# Side-chain changes in a nanobody against an XRE family transcriptional regulator

Target, an XRE family transcriptional regulator from Bacillota: MISYKPFQKLLIDRDIKKQELLKLTGISSATMAKLNTNEYVSLEVIDKICSVLNCQPGDLLEHIPEQNDR

Starting nanobody, numbered sequentially along the chain: QVQLVESGGGSVQAGGSLRLSCAASGSTLSDYTIGWFRQAPGKEREGVAALNLGDGSTYYANSVKGRFTVSLDNAKNTVYLQMNSLKPEDTALYYCAAASFNVRYLLKLTTSGYWGQGTQVTVSA

Structure prediction before any mutation:
């Protein structure tokens, strides 16, 4: 699965208000809700966020391997 | 966390010059862009110029291109706004702000980031 926990931490650490980020990126509040709940978003959304924040995709997301019961 | 202190405001006659300073302190300053903003009485705040502390890139509002210049003294973590050919319309309270945005977006800043208290610039005819 994909986690956007790195994105959420970045917003807190740099005092970035989500509503302002929506305004500057043009992404919808529905898309922001997907980021909050680790749902999949398009790479276009990731690209828009990176443009505004001057960062790389790897700063916004991480891969969480699925763990099997043992 | 970033702290900003503006200085250098004052009164000058039209055609004159002033230099404003924005002294920044805090952690991870290279992640931030410093922007200059101004607000005249009865008007909305507007972005004037920005400089990224990491790469030195700059961005200017069209209303000040050719008259205002931002620069960085890296040793002092201080961003300067050199204002030349001043007009009465430049009269405003000037502040700096820091946010982790690309320079092209910083002049649109409204709520995010850290803000200074401001310094008054008055240009008389």
């Amino acid at each position: 699965m994909i986690s956007y926990k790195p994105f959420q931490k970045l917003l807190i650490d740099r005092d970035i208000k989500k509503q302002e980020l929506l305004k500057l990126t043009g992404i919808s509040s529905a898309t922001m809700a997907k980021l909050n709940t680790n749902e999949y978003v398009s790479l276009e959304v990731i690209d828009k966020i990176c443009s505004v924040l001057n960062c790389q995709p790897g700063d916004l997301l991480e891969h969480i391997p699925e763990q099997n019961d043992r | 966390q970033v702290q900003l202190v503006e200085s250098g405001g004052g009164s000058v006659q039209a055609g004159g010059s002033l230099r404003l300073s924005c002294a920044a302190s805090g952690s991870t300053l290279s992640d931030y862009t410093i922007g200059w903003f101004r607000q005249a009485p009865g008007k909305e705040r507007e972005g004037v110029a920005a400089l990224n502390l990491g790469d030195g890139s700059t961005y200017y509002a069209n209303s000040v291109k050719g008259r205002f210049t931002v620069s960085l003294d890296n040793a002092k973590n201080t961003v300067y706004l050199q204002m030349n050919s001043l007009k009465p319309e430049d009269t405003a309270l000037y502040y700096c702000a820091a946010a982790s945005f690309n320079v092209r977006y910083l002049l649109k800043l409204t709520t995010s980031g850290y803000w200074g208290q401001g310094t008054q610039v008055t240009v008389s005819a």

All structures, and all gains, losses and neutral effects described here, were computed rather than measured.

## Arg104Tyr and Tyr105Asn

Arg104Tyr with Tyr105Asn greatly reduced predicted binding relative to the reference (the best design so far, initially the starting nanobody). In binder CDR3, Arg104 had no stable contact, while Tyr105 lay against target Val52. The variant could not be placed reliably, perhaps because the small, polar asparagine covered that hydrophobic side chain poorly.

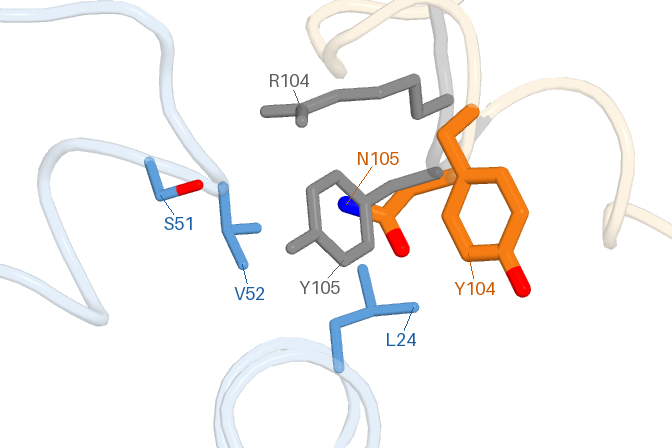
Arg104Tyr and Tyr105Asn near target Leu24, Ser51 and Val52, with old side chains gray, new ones orange and target residues blue. These views use one predicted model apiece and draw its polar contacts as dashes; the text counts only contacts that most of the models share.

## Asp31Arg and Lys108Gly

Asp31Arg with Lys108Gly was disfavored by the calculation. CDR1 Asp31 had formed a salt bridge with target Arg14, whereas the like-charged arginine made no lasting contact. Glycine in CDR3 lost most of the lysine's packing on target Leu24, and binder Tyr114 left target Asp15. The reference was kept.

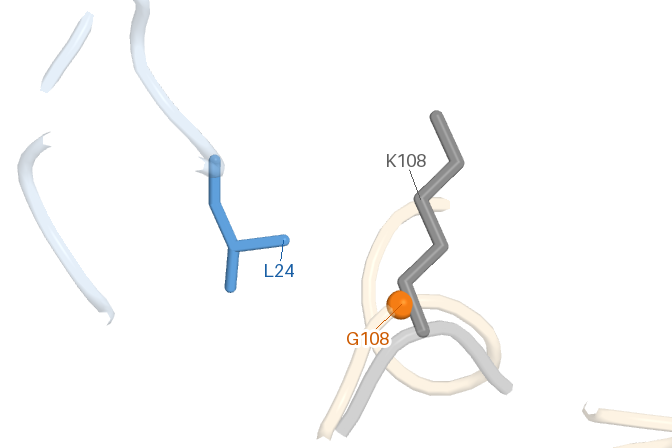
Lys108Gly beside target Leu24.

## Ser100Gly and Ser112Arg

Predicted affinity fell with Ser100Gly and Ser112Arg, both in CDR3. Glycine offered target Arg14 a backbone hydrogen bond but lost the serine's packing. Arg112 gave up the serine's hydrogen bonds to target Glu20 and the Lys17 backbone, and binder Thr110 also released Glu20. New packing elsewhere, on target Val52 and Leu24, apparently did not compensate.

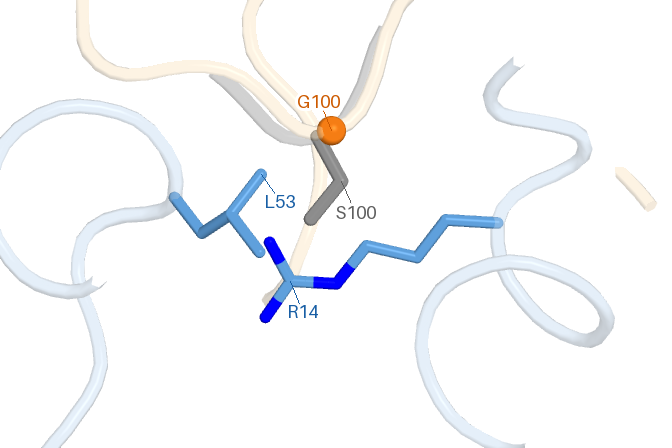
Ser100Gly near target Arg14 and Leu53.

## Ser100Thr and Ser112Leu

Ser100Thr with Ser112Leu gave a large predicted loss and no dependable binding geometry. Leucine lacked the hydroxyl that binder Ser112 presented to target Lys17 and Glu20. Threonine retained a hydroxyl near target Arg14, although its added methyl group may have been hard to accommodate.

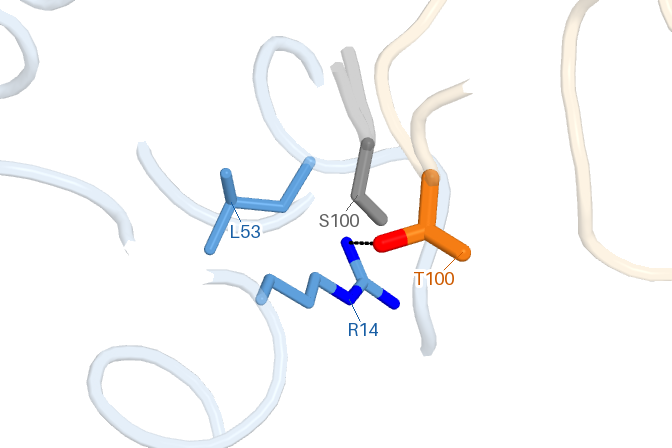
Ser100Thr near target Arg14 and Leu53.

## Asp31Phe and Leu109Val

Asp31Phe with Leu109Val improved predicted binding and became the reference. Phe31 lost the salt bridge but still packed on target Arg14, as aromatic rings often do against arginine. CDR3 Val109 rested on target Glu20, which leucine had only grazed, and binder Ser112 gained packing on target Ile16. Closer packing may have outweighed the lost charge pair.

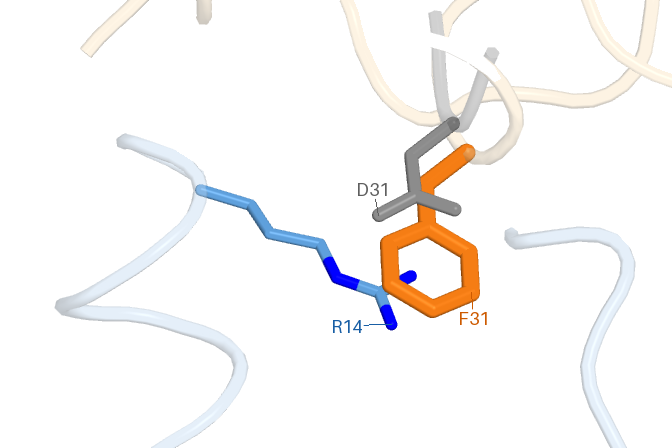
Asp31Phe beside target Arg14.

## Asp55Asn and Tyr105Phe

Asp55Asn with Tyr105Phe was predicted to be neutral and was not retained. CDR2 residue 55 remained marginal to target Asn54. Phe105 covered target Val52 as tyrosine had, suggesting that the ring mattered more than its hydroxyl.

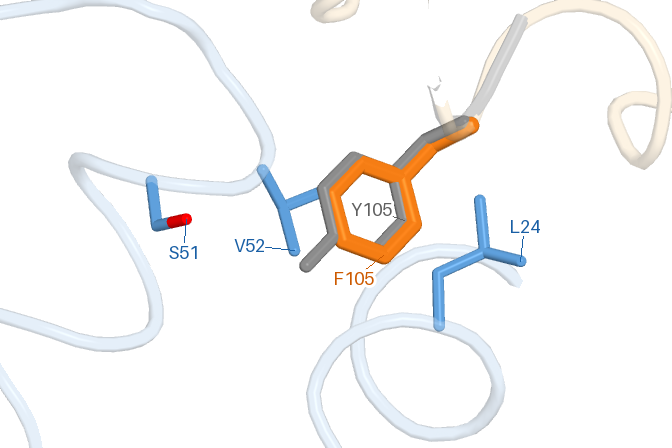
Tyr105Phe near target Leu24, Ser51 and Val52.

## Tyr105Gln and Thr111Lys

Predicted affinity fell sharply with Tyr105Gln and Thr111Lys, and the binder's position became uncertain. Glutamine removed the ring over target Val52, while lysine removed a CDR3 hydroxyl bonded to target Glu20. A positive charge near that glutamate did not rescue the pair.

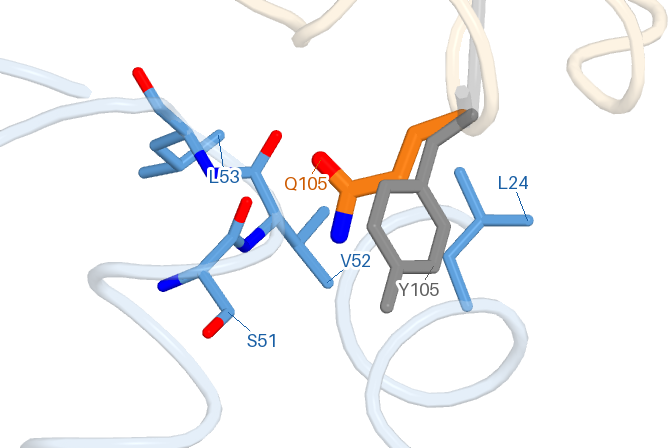
Tyr105Gln, laid onto the reference pose, near target Leu24, Ser51, Val52 and Leu53.

## Asn102Leu and Ser112Thr

The calculation strongly disfavored Asn102Leu with Ser112Thr and produced no trustworthy complex. CDR3 Asn102 had bonded to target Val52 backbone to backbone, which leucine could in principle also do. Binder Ser112 had fitted against target Ile16, Lys17 and Glu20, where a branched side chain may have been too bulky.

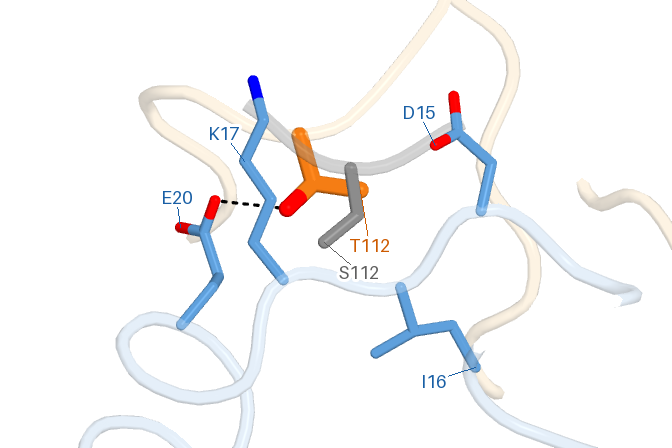
Ser112Thr near target Asp15, Ile16, Lys17 and Glu20.

## Thr110Phe and Tyr114Met

Thr110Phe with Tyr114Met was predicted to be strongly deleterious, leaving the contacts unresolved. Binder Thr110 had held target Glu20 through both backbone and side chain, and phenylalanine had no hydroxyl to offer. Methionine replaced the CDR3 ring that lay on target Asp15.

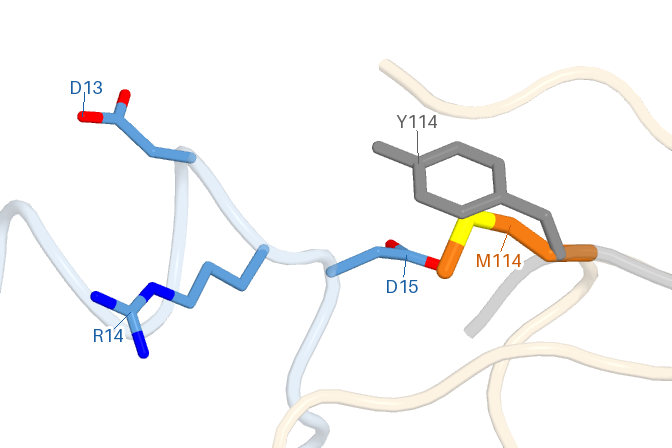
Tyr114Met, laid onto the reference pose, near target Asp13, Arg14 and Asp15.

## Thr110Ile and Thr111Tyr

A large predicted loss followed Thr110Ile with Thr111Tyr, and no convincing pose emerged. Both binder threonines had hydrogen-bonded to target Glu20. Isoleucine has no hydroxyl and tyrosine carries its own much farther out, so the arrangement around the carboxylate was probably disrupted.

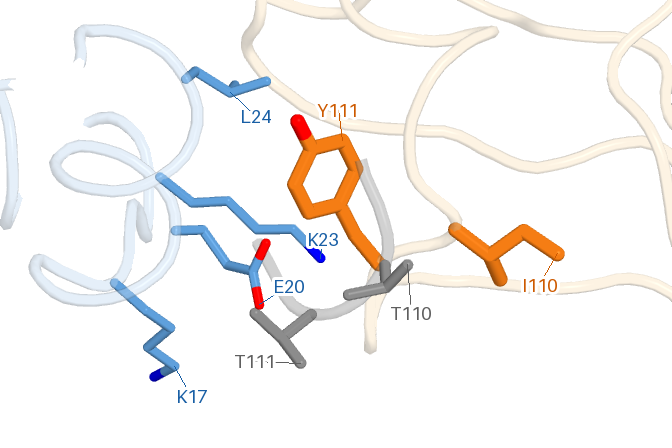
Thr110Ile and Thr111Tyr near target Lys17, Glu20, Lys23 and Leu24.

## Asn102Arg and Tyr114His

Predicted affinity rose with Asn102Arg and Tyr114His, giving a new reference. Arg102 kept the backbone bond to target Val52, packed on Ser51, Val52 and Asn54, and hydrogen-bonded to the backbone of Cys50, Leu53 and Cys55. These residues lie where a target helix ends, and exposed carbonyls at such sites suit a positively charged donor.

Binder Phe31 and Ser100 also gained backbone bonds to target Asn54. His114 had no persistent contact, binder Gly113 released target Asp15, and binder Tyr32 left target Arg14. The contacts suggested arginine as the source of the gain, although it was not tested alone.

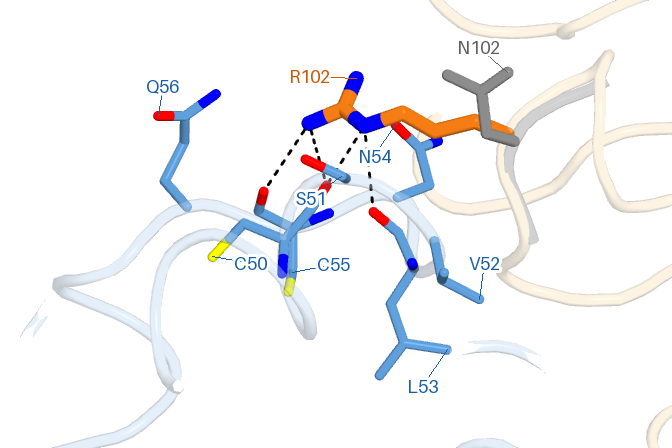
Asn102Arg beside target residues Cys50 through Gln56.

## Lys108Gln and Thr111Ser

Lys108Gln with Thr111Ser left predicted binding essentially unchanged, so the reference stood. Gln108 still packed on target Leu24, and Ser111 preserved the hydrogen bonds to target Glu20. Neither the lysine's charge nor the threonine's methyl group appeared essential.

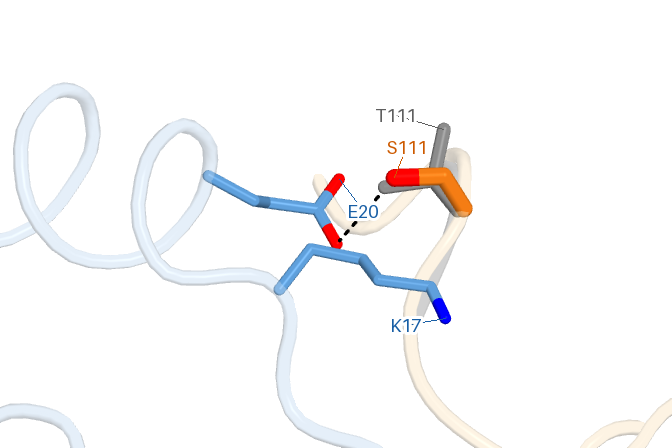
Thr111Ser near target Lys17 and Glu20.

## Ser100Tyr and Val109Pro

Ser100Tyr with Val109Pro greatly reduced predicted binding, and the model settled on no clear pose. Tyrosine may have crowded the site where binder Ser100 met target Arg14 and Asn54. Proline, replacing the valine on target Glu20, could also have distorted the neighboring hydrogen-bonding stretch of CDR3.

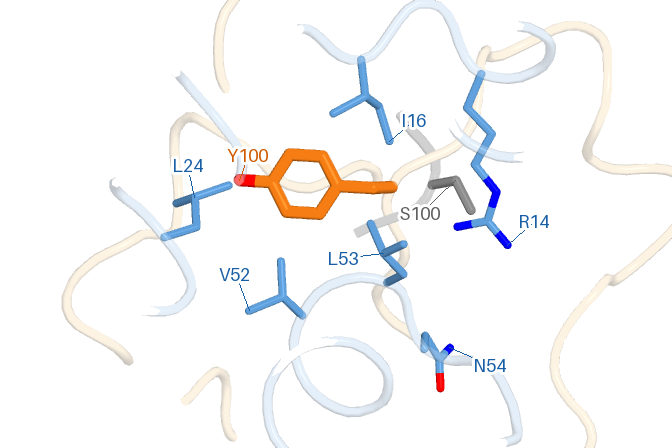
Ser100Tyr near target Arg14, Ile16, Leu24, Val52, Leu53 and Asn54.

## Thr33Ser and Lys108Gln

Thr33Ser with Lys108Gln was predicted to be beneficial and was carried forward as the reference. CDR1 residue 33 made no consistent target contact in either form, and Gln108 lay on target Leu24 as lysine had. The contacts did not explain the gain, and Lys108Gln had earlier been part of a neutral pair.

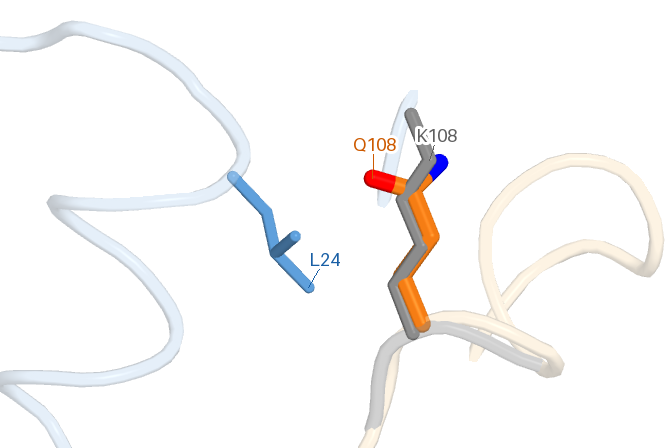
Lys108Gln beside target Leu24.

## Ser100Glu and Tyr105Phe

Ser100Glu with Tyr105Phe caused a steep predicted loss and an unreliable pose. Binder Tyr105 had packed on target Ser51 and Val52, but phenylalanine had been tolerated in an earlier background, making Glu100 the likelier cause. Although complementary in charge to target Arg14, glutamate may have been too long for the serine's site.

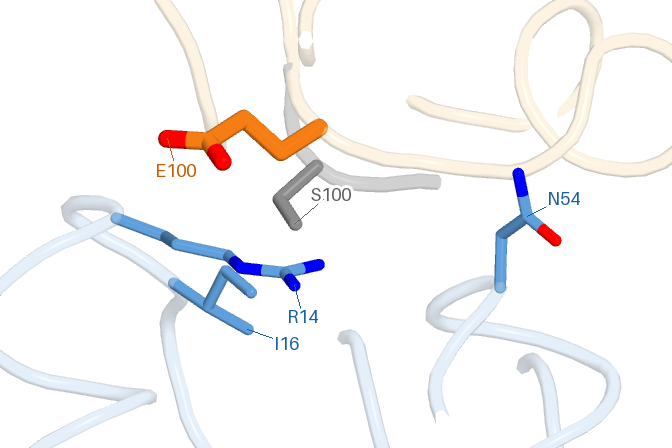
Ser100Glu near target Arg14, Ile16 and Asn54.

## Ser30Pro and Phe31Thr

Ser30Pro with Phe31Thr was strongly disfavored by the calculation, with no well-defined complex. Threonine removed the binder ring on target Arg14. CDR1 Ser30 had only brushed target Asn54, but proline there may have shifted the adjacent backbone that bonded to it.

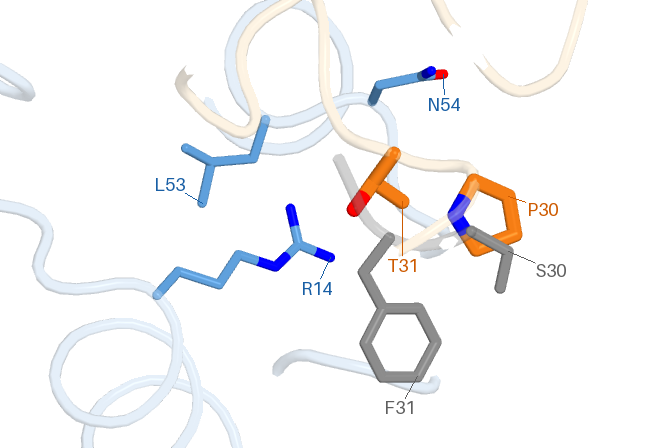
Ser30Pro and Phe31Thr near target Arg14, Leu53 and Asn54.

## Phe31Glu and Thr110His

Predicted affinity dropped markedly with Phe31Glu and Thr110His. Glu31 packed on target Arg14 and restored a salt bridge, but lost the backbone bond to target Asn54. His110 kept only its backbone bond to target Glu20. The recovered charge pair was apparently insufficient to offset these losses.

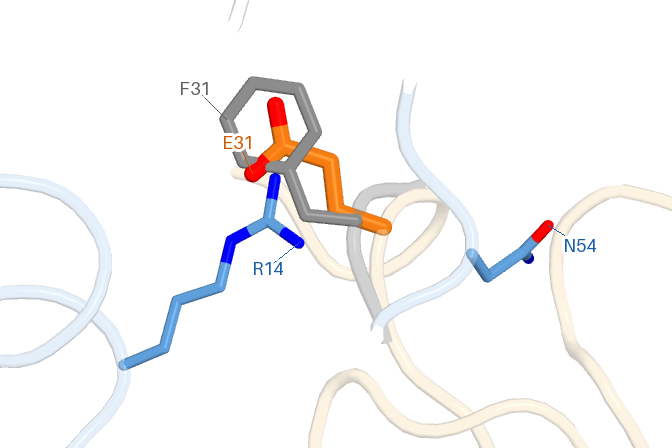
Phe31Glu near target Arg14 and Asn54.

## Phe31Tyr and Gly113Tyr

Phe31Tyr with Gly113Tyr gave a large predicted loss. Tyr31 stayed on target Arg14 but no longer bonded to Asn54. CDR3 Gly113 had regained its backbone bond to target Asp15 in the reference, and tyrosine abolished it. Binder Ser112 also left target Ile16, while binder Tyr105 gained target Leu24. A bulky residue at 113 may have displaced the loop.

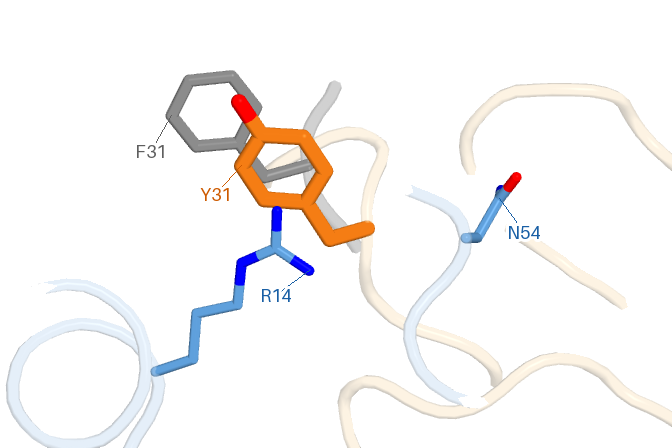
Phe31Tyr near target Arg14 and Asn54.

## Ser100Tyr and Gly113Tyr

Ser100Tyr with Gly113Tyr was predicted to be highly deleterious, and the binder could not be positioned with confidence. Large rings replaced small residues that had approached target Arg14, Asn54 and Asp15 closely. Crowding was plausible at either position.

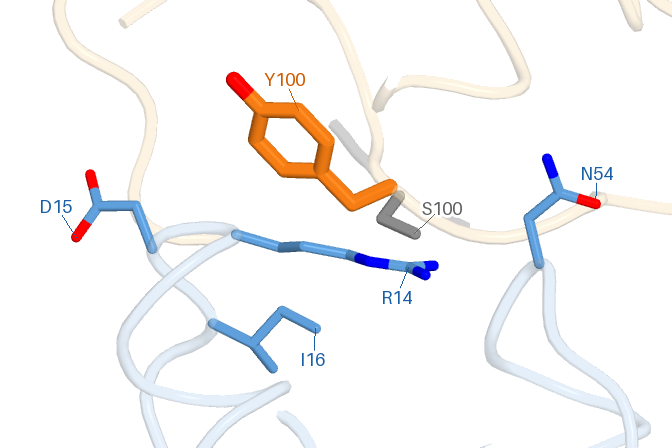
Ser100Tyr, laid onto the reference pose, near target Arg14, Asp15, Ile16 and Asn54.

## Final design and preferences of the target

The best design carried Asp31Phe, Thr33Ser, Asn102Arg, Lys108Gln, Leu109Val and Tyr114His. Its predicted binding was greatly improved over the start, with a confidently modelled interface.

Final sequence: QVQLVESGGGSVQAGGSLRLSCAASGSTLSFYSIGWFRQAPGKEREGVAALNLGDGSTYYANSVKGRFTVSLDNAKNTVYLQMNSLKPEDTALYYCAAASFRVRYLLQVTTSGHWGQGTQVTVSA

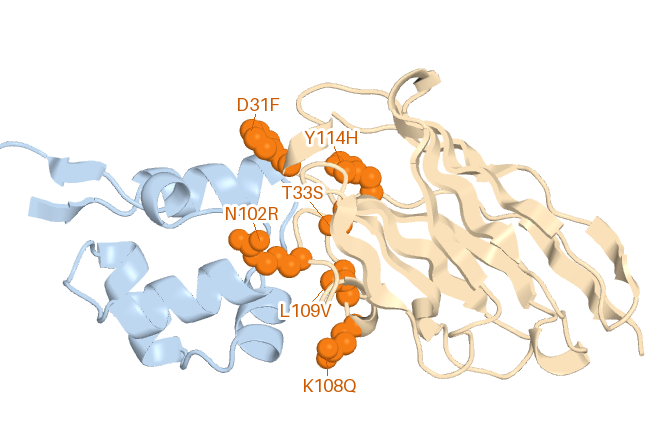
The final complex, with the target pale blue, the binder pale orange and side chains differing from the start as orange spheres.

Because changes came in pairs, preferences at individual positions remained inferences. The predictions favored short hydroxyl side chains at binder positions 110 to 112 around target Glu20, with serine tolerated at 111 and preferred at 112. Val109 packed alongside, and Gly113 bonded to the backbone of target Asp15, which His114 again contacted in the final model.

The target's hydrophobic patch of Ile16, Leu24, Val52 and Leu53 was covered by binder Phe101, which was never varied. Flanking it, the predictions favored an aromatic ring at 105 and a side chain long enough to reach target Leu24 at 108. They also favored binder Arg102 against the target backbone from Cys50 to Cys55, and Phe31 and Ser100 between target Arg14 and Asn54.

The calculation disfavored every variant that replaced binder Ser100, Thr110, Ser112 or Gly113, placed a large residue at 111, or exchanged the ring at 105 for an amide. It therefore argued against adding bulk at these close approaches or giving up short hydrogen-bond donors for a complementary charge.